User: The target is an HNH endonuclease from Clostridium: MPRCEVCGKEHAEIHHVIHKSEGGIDLEINYKYLCSEHHRGKYGPHKNNKLDLQYKRELQKKLNTLFNKPYYSQTEMQMKLSINKSKAKKILKGLKMYKEGYKREDIIYNIMGKKNYDDLDFFHFNDFVALNLA

The starting nanobody, numbered sequentially like the target, is: QVQLVETGGGLVQPGGSLRLSCTASGFTFSDYAMYWVRQAPGKGLEWLSGIGYDIAPPSYARSVKGRFTISRDNAKNTLYLQMNSLQPDDTAVYFCVKHGRDPYGFPSPPYWGQGTQVTVSS

Co-folded model of the target and the binder:
Amino acid sequence: MPRCEVCGKEHAEIHHVIHKSEGGIDLEINYKYLCSEHHRGKYGPHKNNKLDLQYKRELQKKLNTLFNKPYYSQTEMQMKLSINKSKAKKILKGLKMYKEGYKREDIIYNIMGKKNYDDLDFFHFNDFVALNLA
Amino acid sequence: QVQLVETGGGLVQPGGSLRLSCTASGFTFSDYAMYWVRQAPGKGLEWLSGIGYDIAPPSYARSVKGRFTISRDNAKNTLYLQMNSLQPDDTAVYFCVKHGRDPYGFPSPPYWGQGTQVTVSS
Repeated sequence: MPRCEVCGKEHAEIHHVIHKSEGGIDLEINYKYLCSEHHRGKYGPHKNNKLDLQYKRELQKKLNTLFNKPYYSQTEMQMKLSINKSKAKKILKGLKMYKEGYKREDIIYNIMGKKNYDDLDFFHFNDFVALNLA
Repeated sequence: QVQLVETGGGLVQPGGSLRLSCTASGFTFSDYAMYWVRQAPGKGLEWLSGIGYDIAPPSYARSVKGRFTISRDNAKNTLYLQMNSLQPDDTAVYFCVKHGRDPYGFPSPPYWGQGTQVTVSS
């Protein structure tokens, strides 16, 4: 089991960055490993909206880096995410298939629970810097 | 190449204080969670405290909570551990550890410093 991504404590729990209630899919890239304090505690994503949004923006950034081509086939997406055909079909459900494949933007949008968390950099960045609790 | 260098260890009397520093290089320091682990003579590894790169507050083991304070200075690529009210059973080698993540955010093995000795004795 991975250590807590915030503090390095052992026995981390799996947090779904896009919650299942938000349309989140059971994917490794959608996991964040957090100890109970940083998962369900006062300063975890379930009780701190700013932190929840920060983790979602981080996930969208990771997906933008991982998917660096304009179009992907189902097989290419499966390789990128290390997922089986069943999970891939779940992500691609309802998406238009172009002659080049599925659009990068559409794949990322569905993984993100059909929301765009692409924020203007300086508000989220400024909040992170201003809230440096080190 | 990742490097973590701990300094500030030494001999101190019971009740005393020390401040450990860990200077990091070879990675973007501000992007990673960092933590302290110690190993007392003849004992296993004990996680002490960790600090993230986000807004969450630091976390502490019960054995050091209220006595130790973790902090970081991202401009200096340095992690700190302020240790107050030191007791003989705090005697150990103290290690600075970088949380392991690959470029896509998946877990990977952590990187360890070489450690610094702290000895609490009258």

Expert: All structures and binding outcomes here are computed predictions, not measurements.

User: Will the target be bound less tightly after Gly50→Thr in the nanobody?

Expert: Yes, far less tightly, by prediction. Gly50, in CDR2, only grazes target Val6 and Cys7, and with threonine no reliable binding pose emerges. There may be too little room for a side chain. The starting design remains the reference.

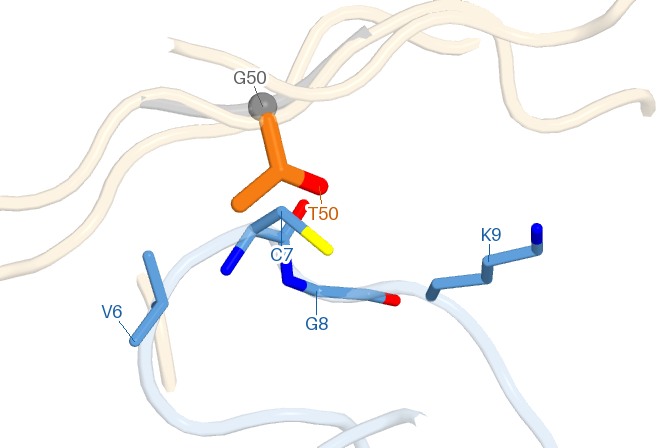
Gly50→Thr overlaid on the reference pose, with the old residue gray, the new orange, and target Val6, Cys7, Gly8 and Lys9 blue. Throughout, dashed lines are the polar contacts of just the one model drawn; the text counts only contacts that most of the models share.

User: Should Gly50→Val be considered a downgrade from the reference?

Expert: Yes, a large predicted downgrade. Valine has threonine's branched shape without the hydroxyl, yet the complex is again uncertain, suggesting that bulk matters more than polarity.

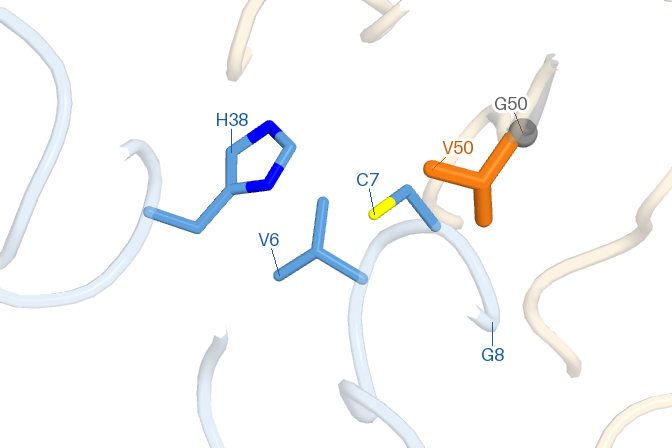
Gly50→Val overlaid on the reference pose, near target Val6, Cys7 and His38.

User: Is Gly50→Phe expected to keep, gain or lose binding?

Expert: It is likely to lose much of its binding. The nanobody cannot be placed confidently, plausibly because a ring cannot fit where glycine meets the target loop.

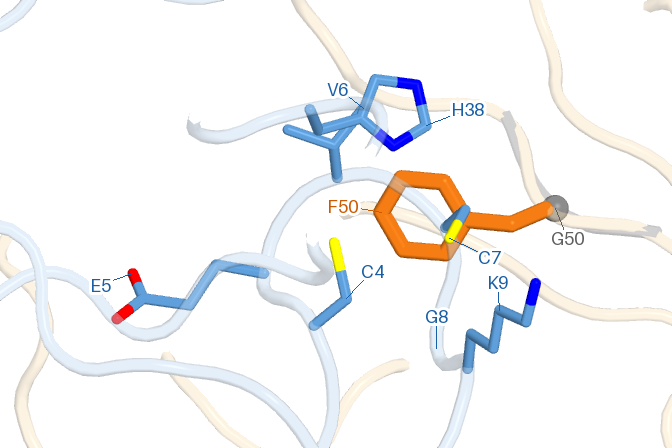
Gly50→Phe overlaid on the reference pose, beside target Cys4 through Lys9 and His38.

User: Predict the consequence of Asp54→Ser for target engagement.

Expert: Probably no real change, so the reference stays. In CDR2, Asp54 rests against target Leu51 and hydrogen-bonds to Tyr55. Serine only brushes these and target Val6 and Gln54, suggesting that aspartate's contacts bring little net benefit.

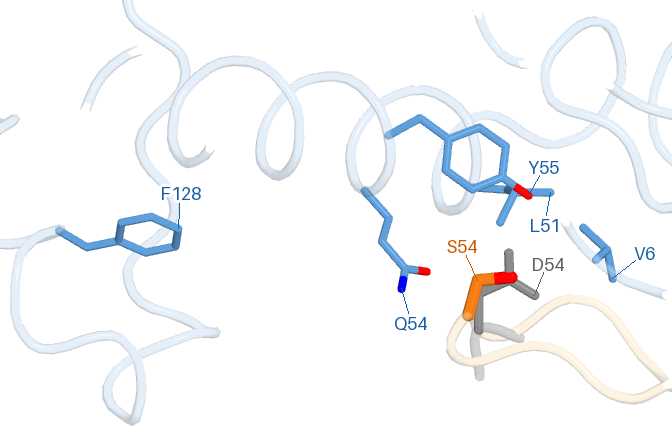
Asp54→Ser with target Val6, Leu51, Gln54 and Tyr55.

User: Does Tyr35→Asn loosen the hold on the target?

Expert: Yes, the predicted hold is much looser. Tyr35, in CDR1, lies against target Arg3, Cys7 and Gly8. Asparagine yields no dependable pose, perhaps because its small amide cannot cover that loop surface.

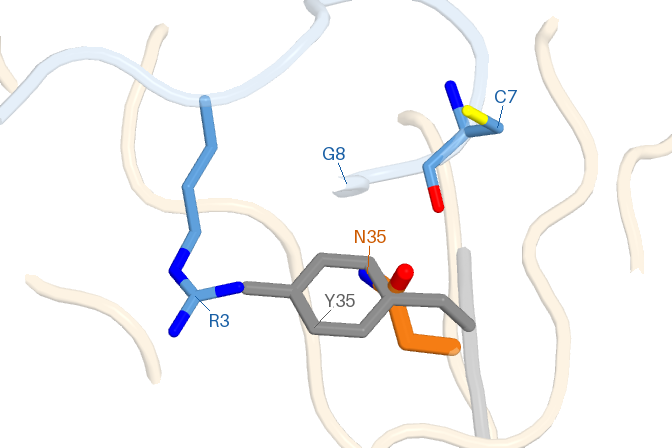
Tyr35→Asn with target Arg3, Cys7 and Gly8.

User: Is Ala56→Gly a step down from the reference?

Expert: Yes, a large step down in the predictions. Ala56, in CDR2, lightly touches target Val6, His38 and Tyr43, and the glycine variant has no trustworthy pose. Such faint contacts hardly explain the loss, though glycine might make CDR2 too flexible.

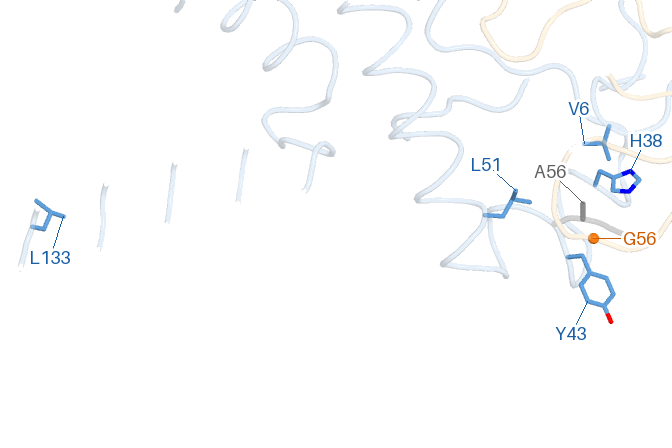
Ala56→Gly with target Val6, His38 and Tyr43.

User: Should Gly50→Ile keep, gain or lose binding?

Expert: It is expected to lose heavily. Glycine's light contact with target Val6 and Cys7 again gives way to an uncertain complex, consistent with crowding.

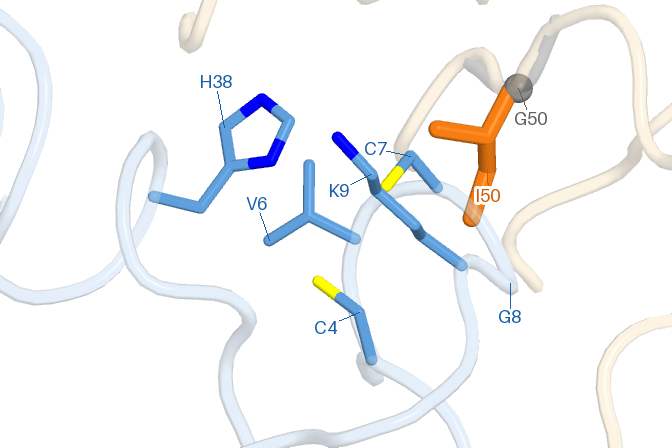
Gly50→Ile overlaid on the reference pose, near target Val6, Cys7 and Gly8.

User: What does Arg101→Asn do to target engagement?

Expert: Engagement is predicted to strengthen, and this variant becomes the reference. In CDR3, arginine's salt bridge with target Glu5 gives way to a hydrogen bond and close packing with the same residue. Nanobody Pro103 and Tyr104 now meet target Glu58, and Tyr104 trades target Thr65 for Lys61. The shorter side chain may let CDR3 settle better against the target helix.

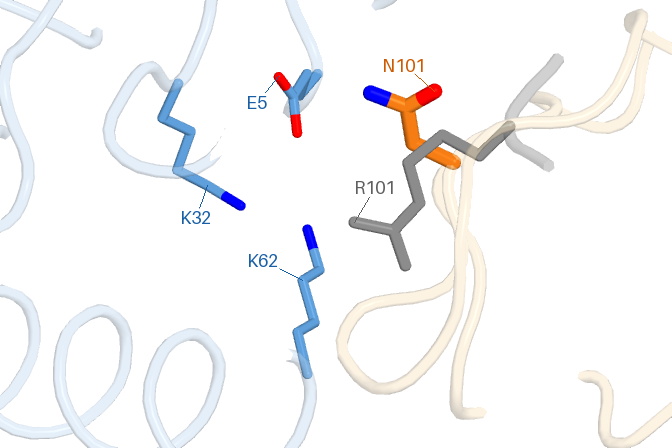
Arg101→Asn with target Glu5, Lys32 and Lys62.

User: Will binding be less tight after Gly50→Glu?

Expert: Yes, it is computed to be far less tight. Gly50 just brushes target Cys7 in this reference, and glutamate gives no convincing pose. A long, charged side chain appears to fit no better than the neutral ones.

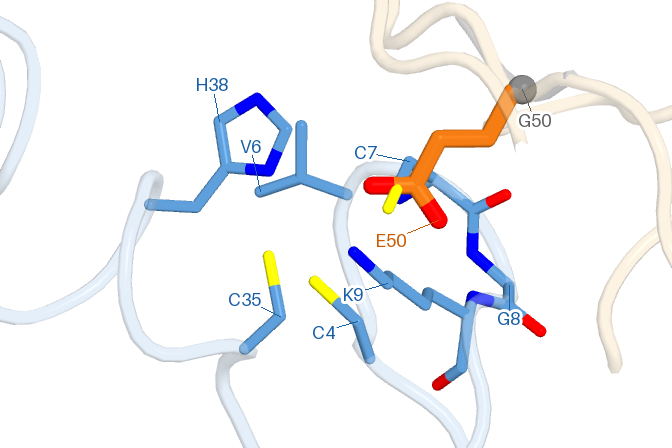
Gly50→Glu overlaid on the reference pose, near target Cys4, Cys7, Cys35 and His38.

User: Does Ser59→Gly count as a downgrade?

Expert: No, it is a predicted upgrade and joins Asn101 in the reference. Ser59, in CDR2, sits against target Cys7 and hydrogen-bonds to Glu37, whereas glycine only skims Cys7 and His38. However, nanobody Ile55 gains contact with target Leu51, and Ala56 with target Val6. Removing the side chain may let CDR2 seat more closely.

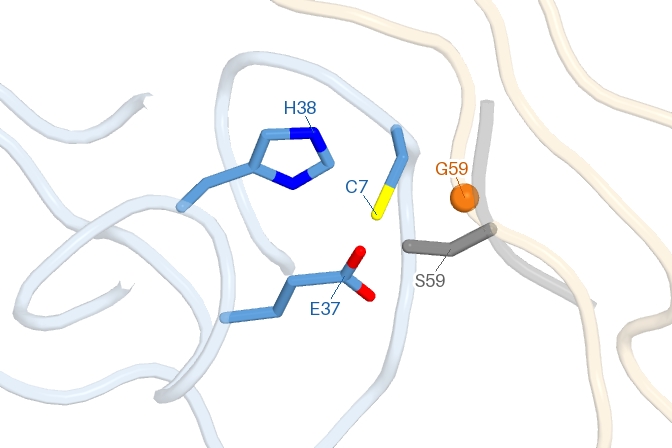
Ser59→Gly with target Cys7, Glu37 and His38.

User: Is Asp54→Phe likely to keep, gain or lose binding?

Expert: A large gain is expected, and Phe54 enters the reference. Aspartate contacts target Leu51 and Tyr55 but sits near the similarly negative Glu58. Phenylalanine lies against target Leu51 and Gln54. Nonpolar packing, perhaps with relief of repulsion, seems to outweigh losing the Tyr55 hydrogen bond and nanobody Ala56's contact with target Val6. Serine's lack of effect argues that removing the charge is not enough.

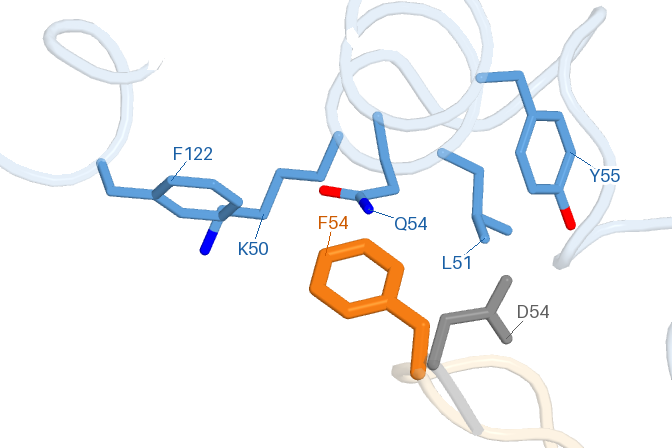
Asp54→Phe with target Leu51, Gln54, Tyr55 and Phe122.

User: Predict how Tyr53→Arg affects engagement.

Expert: Probably much weaker engagement. Tyr53, in CDR2, hydrogen-bonds to target Lys32 and Glu58 and leans on the latter. Arginine forms a salt bridge with Glu58 but brings positive charge near Lys32, while nanobody Pro103 and Tyr104 lose their packing against Glu58. A neutral side chain may better suit these oppositely charged neighbours.

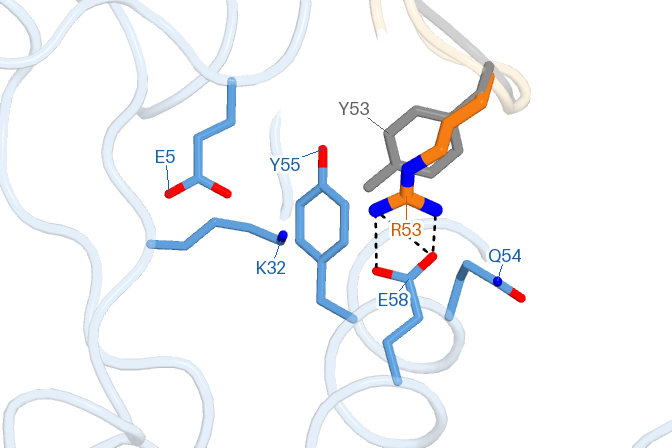
Tyr53→Arg with target Lys32 and Glu58.

User: Is the target held less tightly with Pro103→His?

Expert: Yes, far less tightly, as modelled. Proline rests on target Glu58, whereas histidine makes a backbone hydrogen bond to target Lys32. Nanobody Phe106 gains contact with target Lys62 and Thr65, but Ala33 loses target Val6 and Asn101 loses target Glu5. Proline's rigidity may keep CDR3 in a favorable shape.

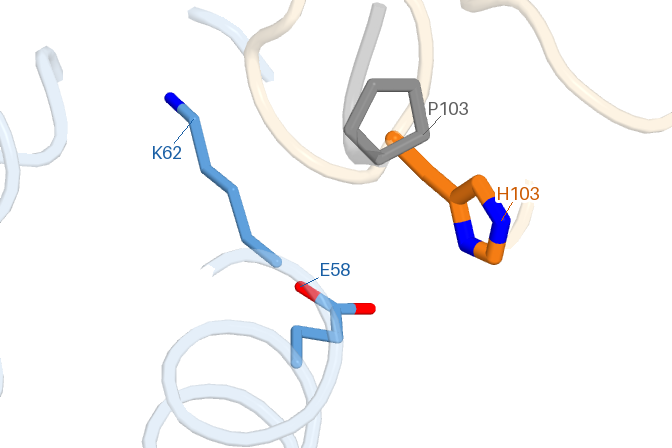
Pro103→His with target Glu58 and Lys62.

User: Is Tyr35→Ile a downgrade from the reference?

Expert: Yes, a steep predicted downgrade. Isoleucine loses tyrosine's contact with target Arg3 and scarcely reaches Cys7 and Gly8. Packing also disappears between nanobody Ala33 and target Val6, and from His99 and Asn101 onto target Glu5. As with asparagine, the ring's reach seems to be missing.

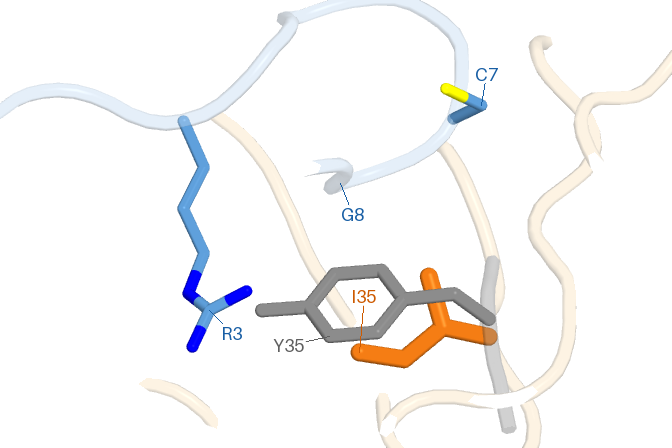
Tyr35→Ile with target Arg3, Cys7 and Gly8.

User: Would Phe54→Tyr keep, gain or lose binding?

Expert: A large loss is predicted. Phenylalanine's packing against target Leu51 and Gln54 gives way to no lasting contact, and nanobody Tyr53 loses its hydrogen bond to target Lys32. The added hydroxyl may lack room or a polar partner.

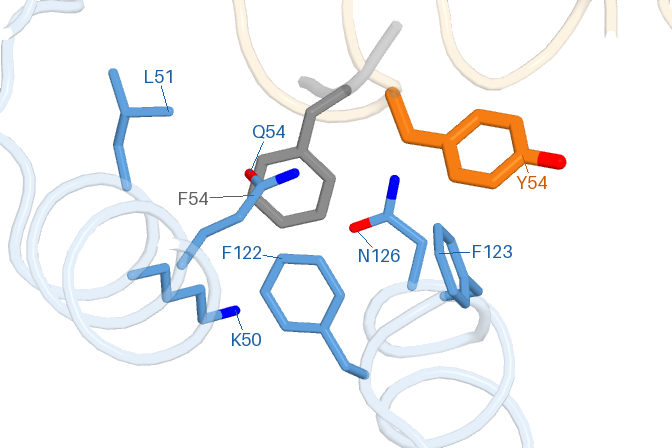
Phe54→Tyr with target Leu51, Gln54 and Phe122.

User: Which design is best overall?

Expert: The variant carrying Asp54→Phe + Ser59→Gly + Arg101→Asn has a confidently modelled interface and is predicted to bind far better than the start: QVQLVETGGGLVQPGGSLRLSCTASGFTFSDYAMYWVRQAPGKGLEWLSGIGYFIAPPGYARSVKGRFTISRDNAKNTLYLQMNSLQPDDTAVYFCVKHGNDPYGFPSPPYWGQGTQVTVSS

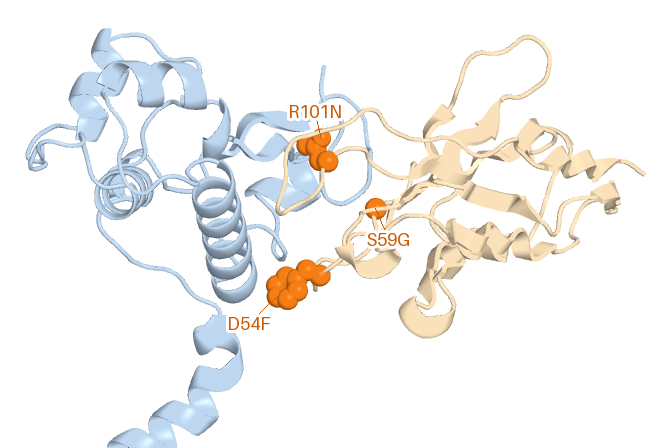
The final complex, with the target pale blue, the nanobody pale orange, and Asp54→Phe + Ser59→Gly + Arg101→Asn as orange spheres.

User: What does this target want from a binder?

Expert: Along the target loop from Arg3 to Lys9, the predictions favor a broad ring at nanobody position 35, glycine at 50 and 59, and a compact amide at 101. Nanobody Ala33, Trp47, Gly52 and His99 also hold this loop, although no replacement tests them.

Along the helical surface around target Leu51, Gln54 and Glu58, they favor nonpolar Phe54, neutral hydrogen-bonding Tyr53 and rigid Pro103, with Ala56 retained.

They disfavor added bulk at 50, smaller side chains at 35, positive charge at 53, a ring hydroxyl at 54, glycine at 56 and histidine at 103. Overall, close fit appears to matter more to predicted binding than any single salt bridge.